A binder for this site on a Bacillales pyruvate kinase has to handle two kinds of chemistry at once. A helical stretch presents leucines, a valine and a nearby phenylalanine, which need covering, while the charged and polar groups around them need partners. Here the binder is a nanobody. All structures and binding outcomes below are predictions, untested by experiment.

Target sequence: MILIVNRIEGNLAVCEKTDKSMVDVELSKLPVDVREGDILIEKDGNYKLDLTQTERRKKRVQDLLEDLFE

Starting nanobody: QVQLQESGGGLVQPGGSLRLSCAASGSIFRDNAMGWYRQTPGNQRELVATITNLGRTRYADSLKGRFTISRENAENTVYLQMNSLKPEDTAIYYCKYVGVTGRGRIDEYWGQGTQVTVSS

Structure prediction before any mutation:
């Protein structure tokens, strides 16, 4: 299951699933460095950070941020 | 909601320096950028400089070398160091904050502006 971390509230990560529904995941179940916008892969209750897709998203977001000033 | 508070404007002689500050508070976005625009009467706002939350900077070509943008992420504060000021730099300087959510929604916020006057 693929999740996008939408925001972090207290000890919960509010994540968006591929069907656009939301799920709250305890930060204790996630990698220590999880941040808003990170992409997670869930398998059998285990969560992994998708580093490749997370870095691609970071680059796209940085480009978008700069373009919004033009 | 993000609130912006600008400071550091004022009157300065040609060749002088000023440092503008803009502190962002409230519901801060992880993915954000801040920047400065300036405006003179009868003209459109002109982009001066931008900096992203990861430190990527851009400058208007005409201001390169005289102005430096920086930020303090722990304080959500952006600075504009303006050196070798000229009378044509006289303007209202506006801080802009742009945030992007995990879903890609864009929120923009503007400060109220701070006057910079370069005059002998």
């Amino acid at each position: 299951m693929i999740l996008i971390v939408n925001r972090i509230e207290g000890n919960l990560a509010v994540c968006e699933k591929t069907d656009k529904s939301m799920v709250d995941v305890e930060l204790s179940k996630l990698p220590v460095d999880v941040r808003e916008g990170d992409i997670l892969i869930e398998k059998d209750g285990n969560y992994k950070l998708d580093l490749t897709q997370t870095e691609r998203r970071k680059k796209r977001v940085q480009d978008l941020l700069e373009d919004l000033f033009e | 909601q993000v609130q912006l508070q600008e400071s550091g404007g004022g009157l300065v002689q040609p060749g002088g320096s000023l440092r503008l500050s803009c502190a962002a508070s409230g519901s801060i976005f992880r993915d954000n950028a801040m920047g400065w625009y300036r405006q003179t009467p009868g003209n459109q706002r002109e982009l001066v400089a931008t900096i992203t939350n990861l430190g990527r900077t851009r400058y208007a070509d005409s201001l390169k070398g005289r102005f430096t943008i920086s930020r303090e992420n722990a304080e959500n504060t952006v600075y504009l160091q303006m050196n070798s000021l000229k009378p044509e730099d006289t303007a209202i300087y506006y801080c802009k904050y742009v945030g992007v959510t995990g879903r890609g929604r864009i929120d923009e916020y503007w400060g109220q502006g701070t006057q910079v006057t370069v005059s002998s």

Numbering runs sequentially along each chain, without an antibody scheme. At the start, the nanobody's framework and three CDR loops surround target L64, L65, L68 and F69. CDR1 also pairs with target D38 and R57, and CDR2 with target Q62, D63 and E66. Each variant is compared with the working design, the best so far.

## T101Y

What happens when CDR3 threonine 101 becomes tyrosine?

Result: T101Y is expected to help binding and enters the working design. The threonine's backbone hydrogen bond to target R57 disappears, and the tyrosine only grazes that residue. The benefit may be indirect: binder L54 now rests against target K58, binder V100 reaches target V61, and binder R30 adds a backbone hydrogen bond to target E36.

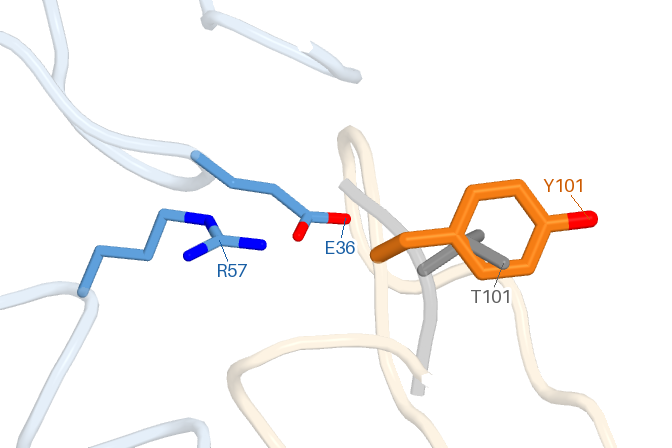
T101Y with target E36 and R57, showing the old side chain in gray, the new in orange and target residues in blue. Each close-up shows one of several predicted models, with close polar atoms joined by dashes; the text follows the consensus of the predictions, so the two can differ.

## F29Y

Does adding a hydroxyl with F29Y matter in CDR1?

Result: Predicted binding is essentially unchanged, so F29 stays. Either ring only brushes target E36, and the hydroxyl finds no target partner.

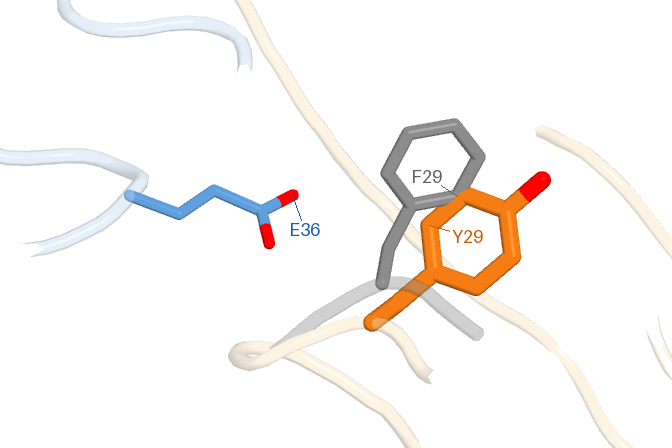
F29Y beside target E36.

## A33G

What does removing a CDR1 methyl group with A33G do?

Result: The substitution is expected neither to help nor to hurt, and is set aside. Alanine packs against target L65 and F69, whereas glycine hardly reaches them. Binder T52 picks up contact with L65, perhaps compensating.

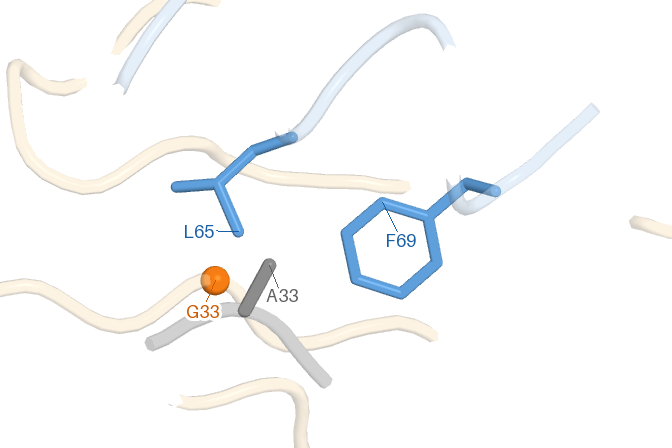
A33G with target L65 and F69.

## G102S

How does serine fare in CDR3, as G102S?

Result: It is predicted to diminish binding sharply. The glycine's backbone hydrogen-bonds to target N6 and R57, but with serine no reliable complex emerges. This spot may need glycine's small size or unusual backbone freedom.

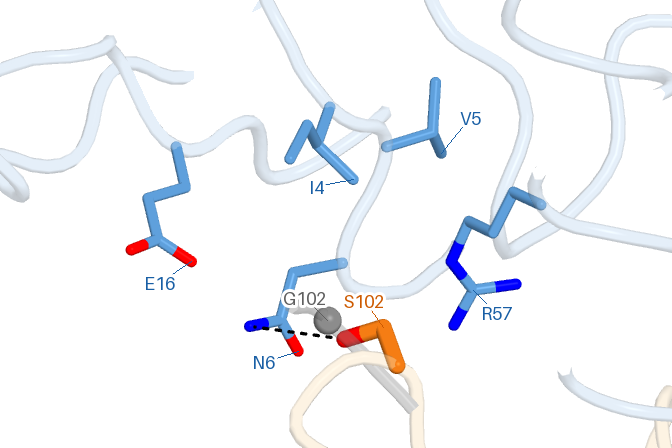
G102S among target I4, V5, N6, E16 and R57.

## Y101D

What about an acid near target R57, through Y101D?

Result: This is expected to hurt binding. Where tyrosine grazed R57, aspartate makes no lasting target contact, and binder D31 loses its own salt bridge to that arginine. Opposite charges nearby do not guarantee a pair.

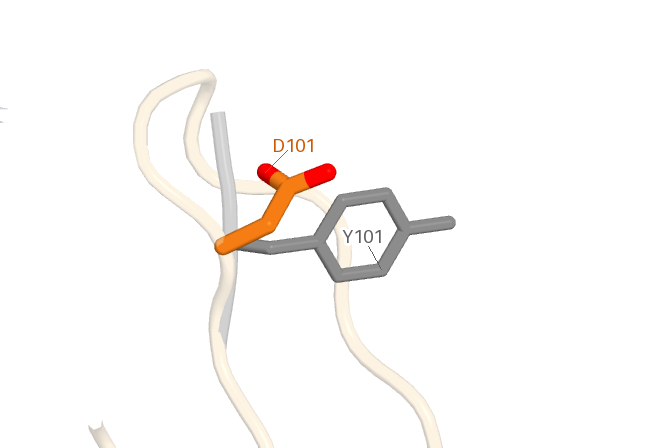
Y101D, with the old binder overlaid on the new pose and no target residue near enough to draw.

## D31I

What follows when D31I swaps a CDR1 acid for a hydrophobe?

Result: Predicted binding falls steeply, and the nanobody cannot be placed with confidence. Aspartate lies against target V61 and forms a salt bridge with target R57. Isoleucine might suit the valine, but it cannot answer the arginine's charge.

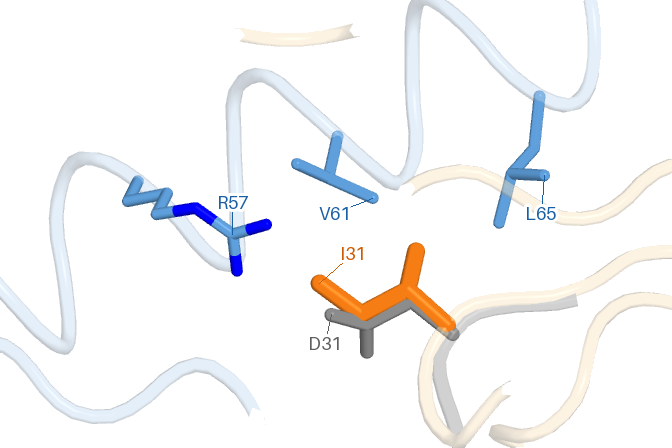
D31I overlaid on the earlier pose, with target R57, V61 and L65.

## A33L

How does a larger hydrophobe, A33L, do at position 33?

Result: It is expected to hurt badly, leaving no trustworthy pose. Alanine already touches target L65 and F69. Since glycine is tolerated, the likely problem is that leucine has no room.

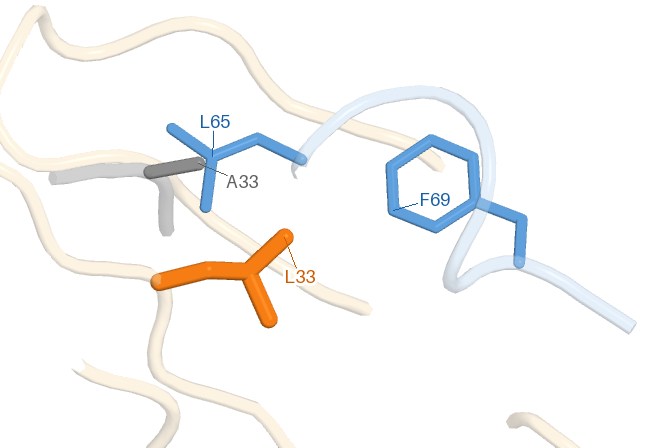
A33L against target L65 and F69.

## G35T

What does G35T do at the end of CDR1?

Result: The threonine is predicted to diminish binding. Glycine skims target F69, while threonine has no stable target contact. Binder A33 and Y37 both lose their hold on F69, and although binder R58 now meets it, the added bulk seems to disturb the ring's seat.

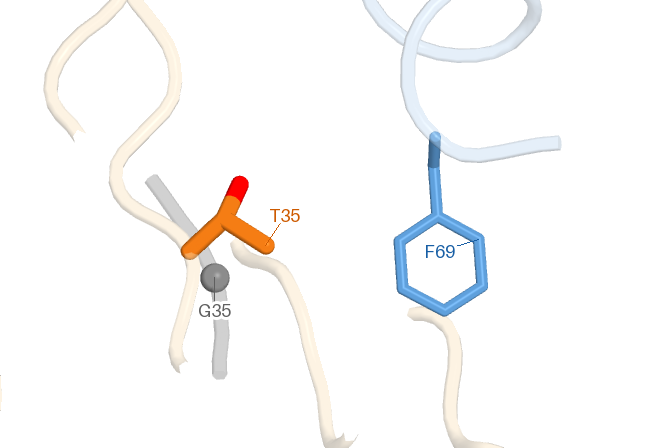
G35T near target F69.

## N53T

How does one polar residue substitute for another in CDR2, with N53T?

Result: The exchange is expected to hurt binding. Asparagine hydrogen-bonds to target Q62, which the shorter, branched threonine may be unable to reach. Binder K96 also loses its hydrogen bond to the backbone of target L68.

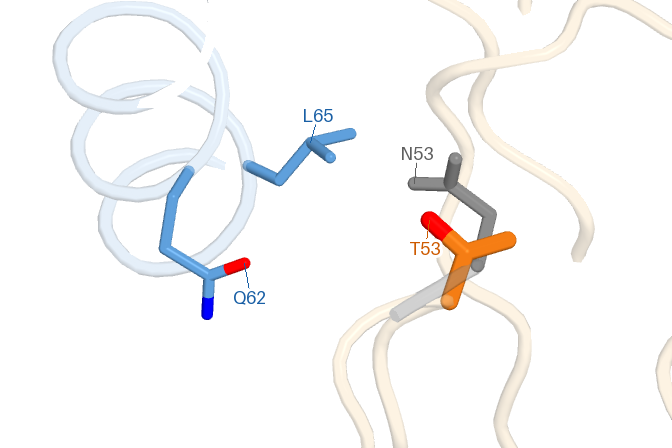
N53T with target Q62 and L65.

## G102Q

Does a long, flexible side chain suit position 102, as G102Q?

Result: A large drop in binding is predicted. No dependable pose replaces the one in which glycine bonds to target N6 and R57. Serine and glutamine faring alike suggests that having a side chain at all is the trouble.

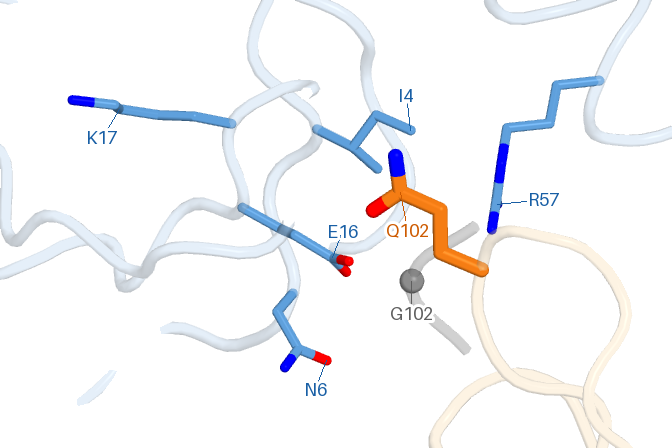
G102Q among target I4, N6, E16, K17 and R57.

## V100P

What happens when V100P puts proline into CDR3?

Result: Binding is expected to suffer greatly, and the complex becomes uncertain. Valine covers target V61, L64 and L65. Proline is also nonpolar, but it restricts the backbone and removes an amide hydrogen, which could reshape the loop.

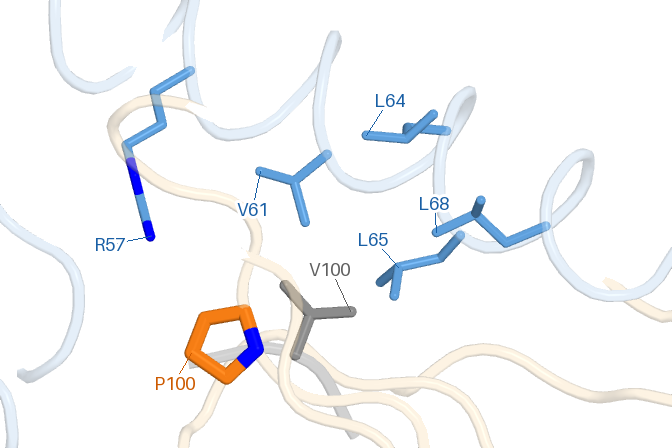
V100P with target R57, V61, L64, L65 and L68.

## R30M, G102R and I106D

How do R30M, G102R and I106D act together?

Result: The trio is predicted to diminish binding severely, with no convincing pose. It removes the binder arginine that pairs with target D38, replaces the glycine, and puts an acid where isoleucine touched target L68. Earlier variants make position 102 a suspect, but the blame cannot be divided.

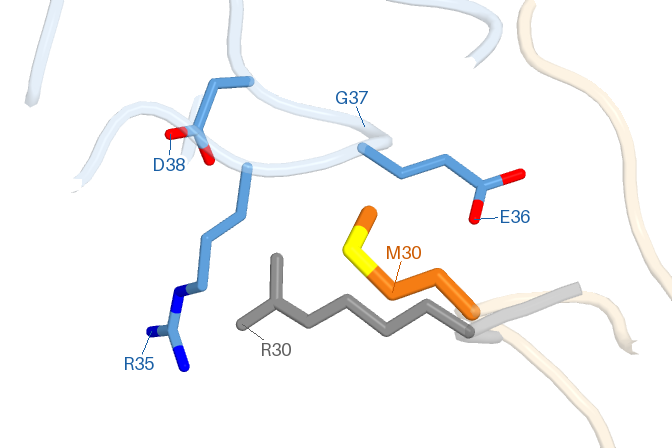
R30M overlaid on the earlier pose, with target R35, E36, G37 and D38.

## N32S, L54I and R58K

What do the conservative substitutions N32S, L54I and R58K add up to?

Result: Together they are expected to hurt binding. Binder position 32 stays marginal to target L65. Isoleucine 54 keeps target Q62 but loses target K58, and lysine 58 keeps a salt bridge to target E70 but not E66. Either loss could contribute.

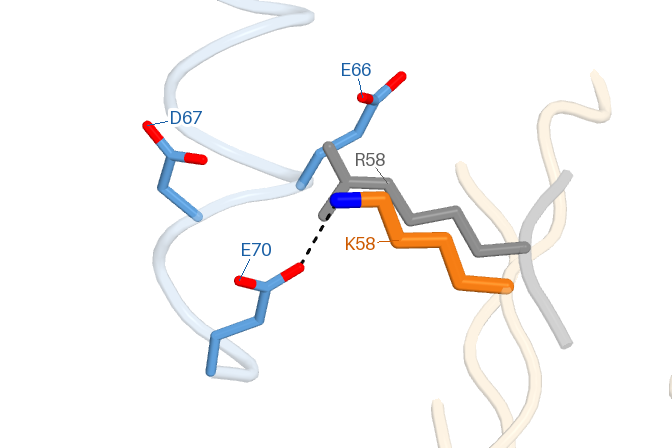
R58K with target E66, D67 and E70.

## Y101G

What if Y101G removes the side chain at 101?

Result: Predicted binding diminishes. Glycine restores the backbone hydrogen bond to target R57, but binder G102 lets go of target N6, and binder R103 of target I4 and K17. Tyrosine outdoes threonine, aspartate and glycine here, perhaps by supporting the loop's shape.

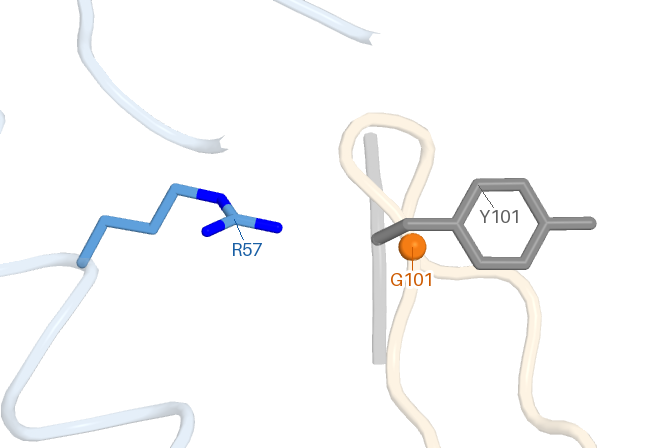
Y101G beside target R57.

## A33G, T50L and D107S

What comes of combining A33G with T50L in CDR2 and D107S in CDR3?

Result: The combination is predicted to boost binding, and all three join the working design. Glycine again withdraws from target L65 and F69 as binder T52 meets L65. Leucine replaces threonine against F69, plausibly a better match for an aromatic ring. Position 107 has no persistent target contact either way, though binder R105 now touches target E16. A33G alone was neutral, and neither companion is isolated, so the credit is shared.

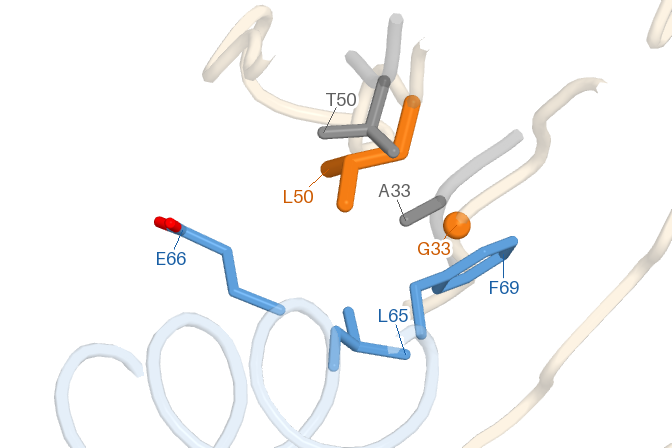
A33G and T50L with target L65, E66 and F69.

## R103S

How does shortening a CDR3 arginine with R103S play out?

Result: It is expected to help binding and is carried forward. Arginine stretched across target I2, I4, E16, K17 and T18. Serine instead hydrogen-bonds to target E16 and K20, and a small neutral group may sit more easily by this acid and base. Elsewhere, binder R30 regains its salt bridge with target D38, and binder N53 shifts to the backbone of target K58 and Q62.

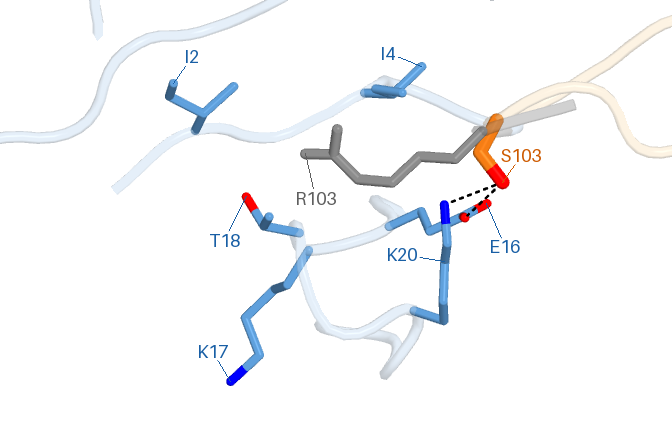
R103S with target I2, I4, E16, K17, T18 and K20.

## V100L

What does an extra carbon do at position 100, with V100L?

Result: Leucine is predicted to diminish binding. It keeps valine's contacts with target V61, L64 and L65 and adds L68, but binder R30 stops packing against target E36, and binder T52 leaves L65. Given the proline result too, valine's particular shape may matter more than coverage.

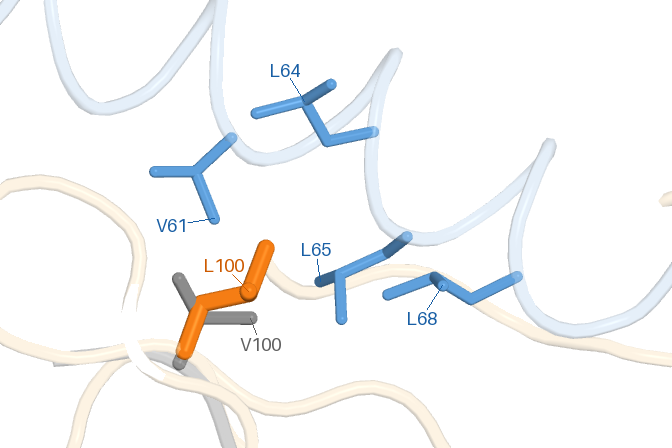
V100L with target V61, L64, L65 and L68.

## L50F

How does an aromatic ring, L50F, compare beside target F69?

Result: Expected binding holds about level, so leucine stays. Phenylalanine extends the contact to target E66 and E70, but binder L47 loses F69 and binder R56 loses its salt bridge to target D63. The gains and losses appear to cancel.

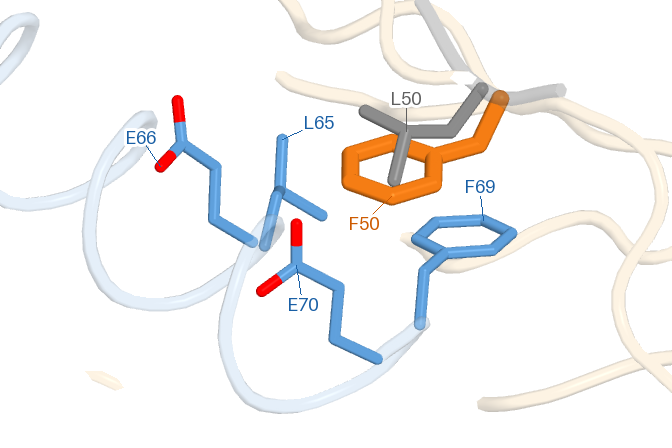
L50F with target L65, E66, F69 and E70.

## N53Q, R58H and S103G

What is the joint effect of N53Q, R58H and S103G?

Result: They are expected to hurt binding considerably. Glutamine 53 gives up asparagine's hydrogen bonds to the target's K58 and Q62 backbone, and histidine 58 loses the salt bridge to target E66. Glycine 103 trades target E16 and K20 for a backbone bond to target N6. With so much polar pairing changed, no single cause stands out.

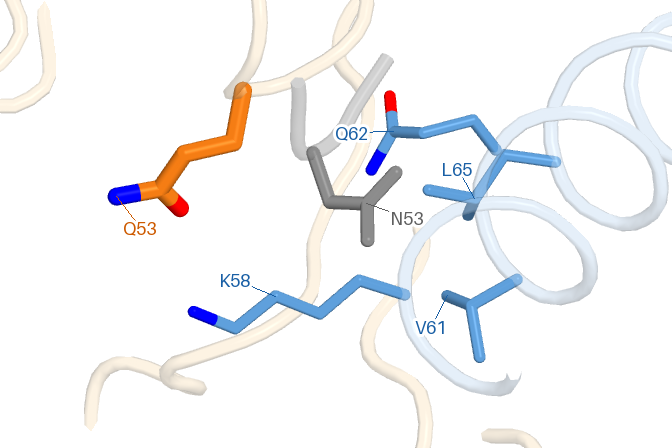
N53Q with target K58, V61, Q62 and L65.

## What this target wants

The best design carries A33G, T50L, Y in place of T at 101 (T101Y), R103S and D107S. It has a confidently modelled interface and is predicted to bind far better than the start.

Final nanobody: QVQLQESGGGLVQPGGSLRLSCAASGSIFRDNGMGWYRQTPGNQRELVALITNLGRTRYADSLKGRFTISRENAENTVYLQMNSLKPEDTAIYYCKYVGVYGSGRISEYWGQGTQVTVSS

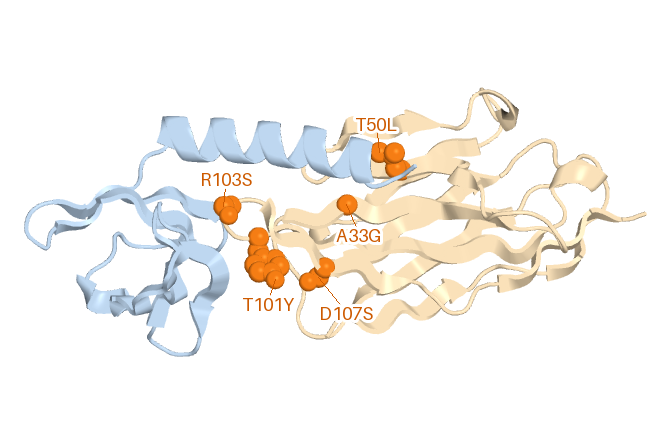
The final complex, with the target in pale blue, the binder in pale orange and changed side chains as orange spheres.

The predictions favor closely fitted cover for the target's hydrophobic patch. Binder V100 sits on target V61, L64 and L65, binder I106 on L68, and binder Y37, L47, K96 and V98 around F69. Leucine or phenylalanine serves at binder position 50, while 33 and 35 do best kept small.

Around that patch, they favor specific polar partners: binder D31 for target R57, R30 for target D38, N53 for target Q62, and R56 and R58 for target D63 and E66. CDR3 does best with tyrosine at 101, glycine at 102 against target N6 and R57, and serine at 103 by target E16 and K20.

They disfavor a side chain at binder position 102, bulk at 33 or 35, proline or leucine at 100, and trading the acid at 31 for a hydrophobe. An added contact is worth judging by what happens to the rest of the interface.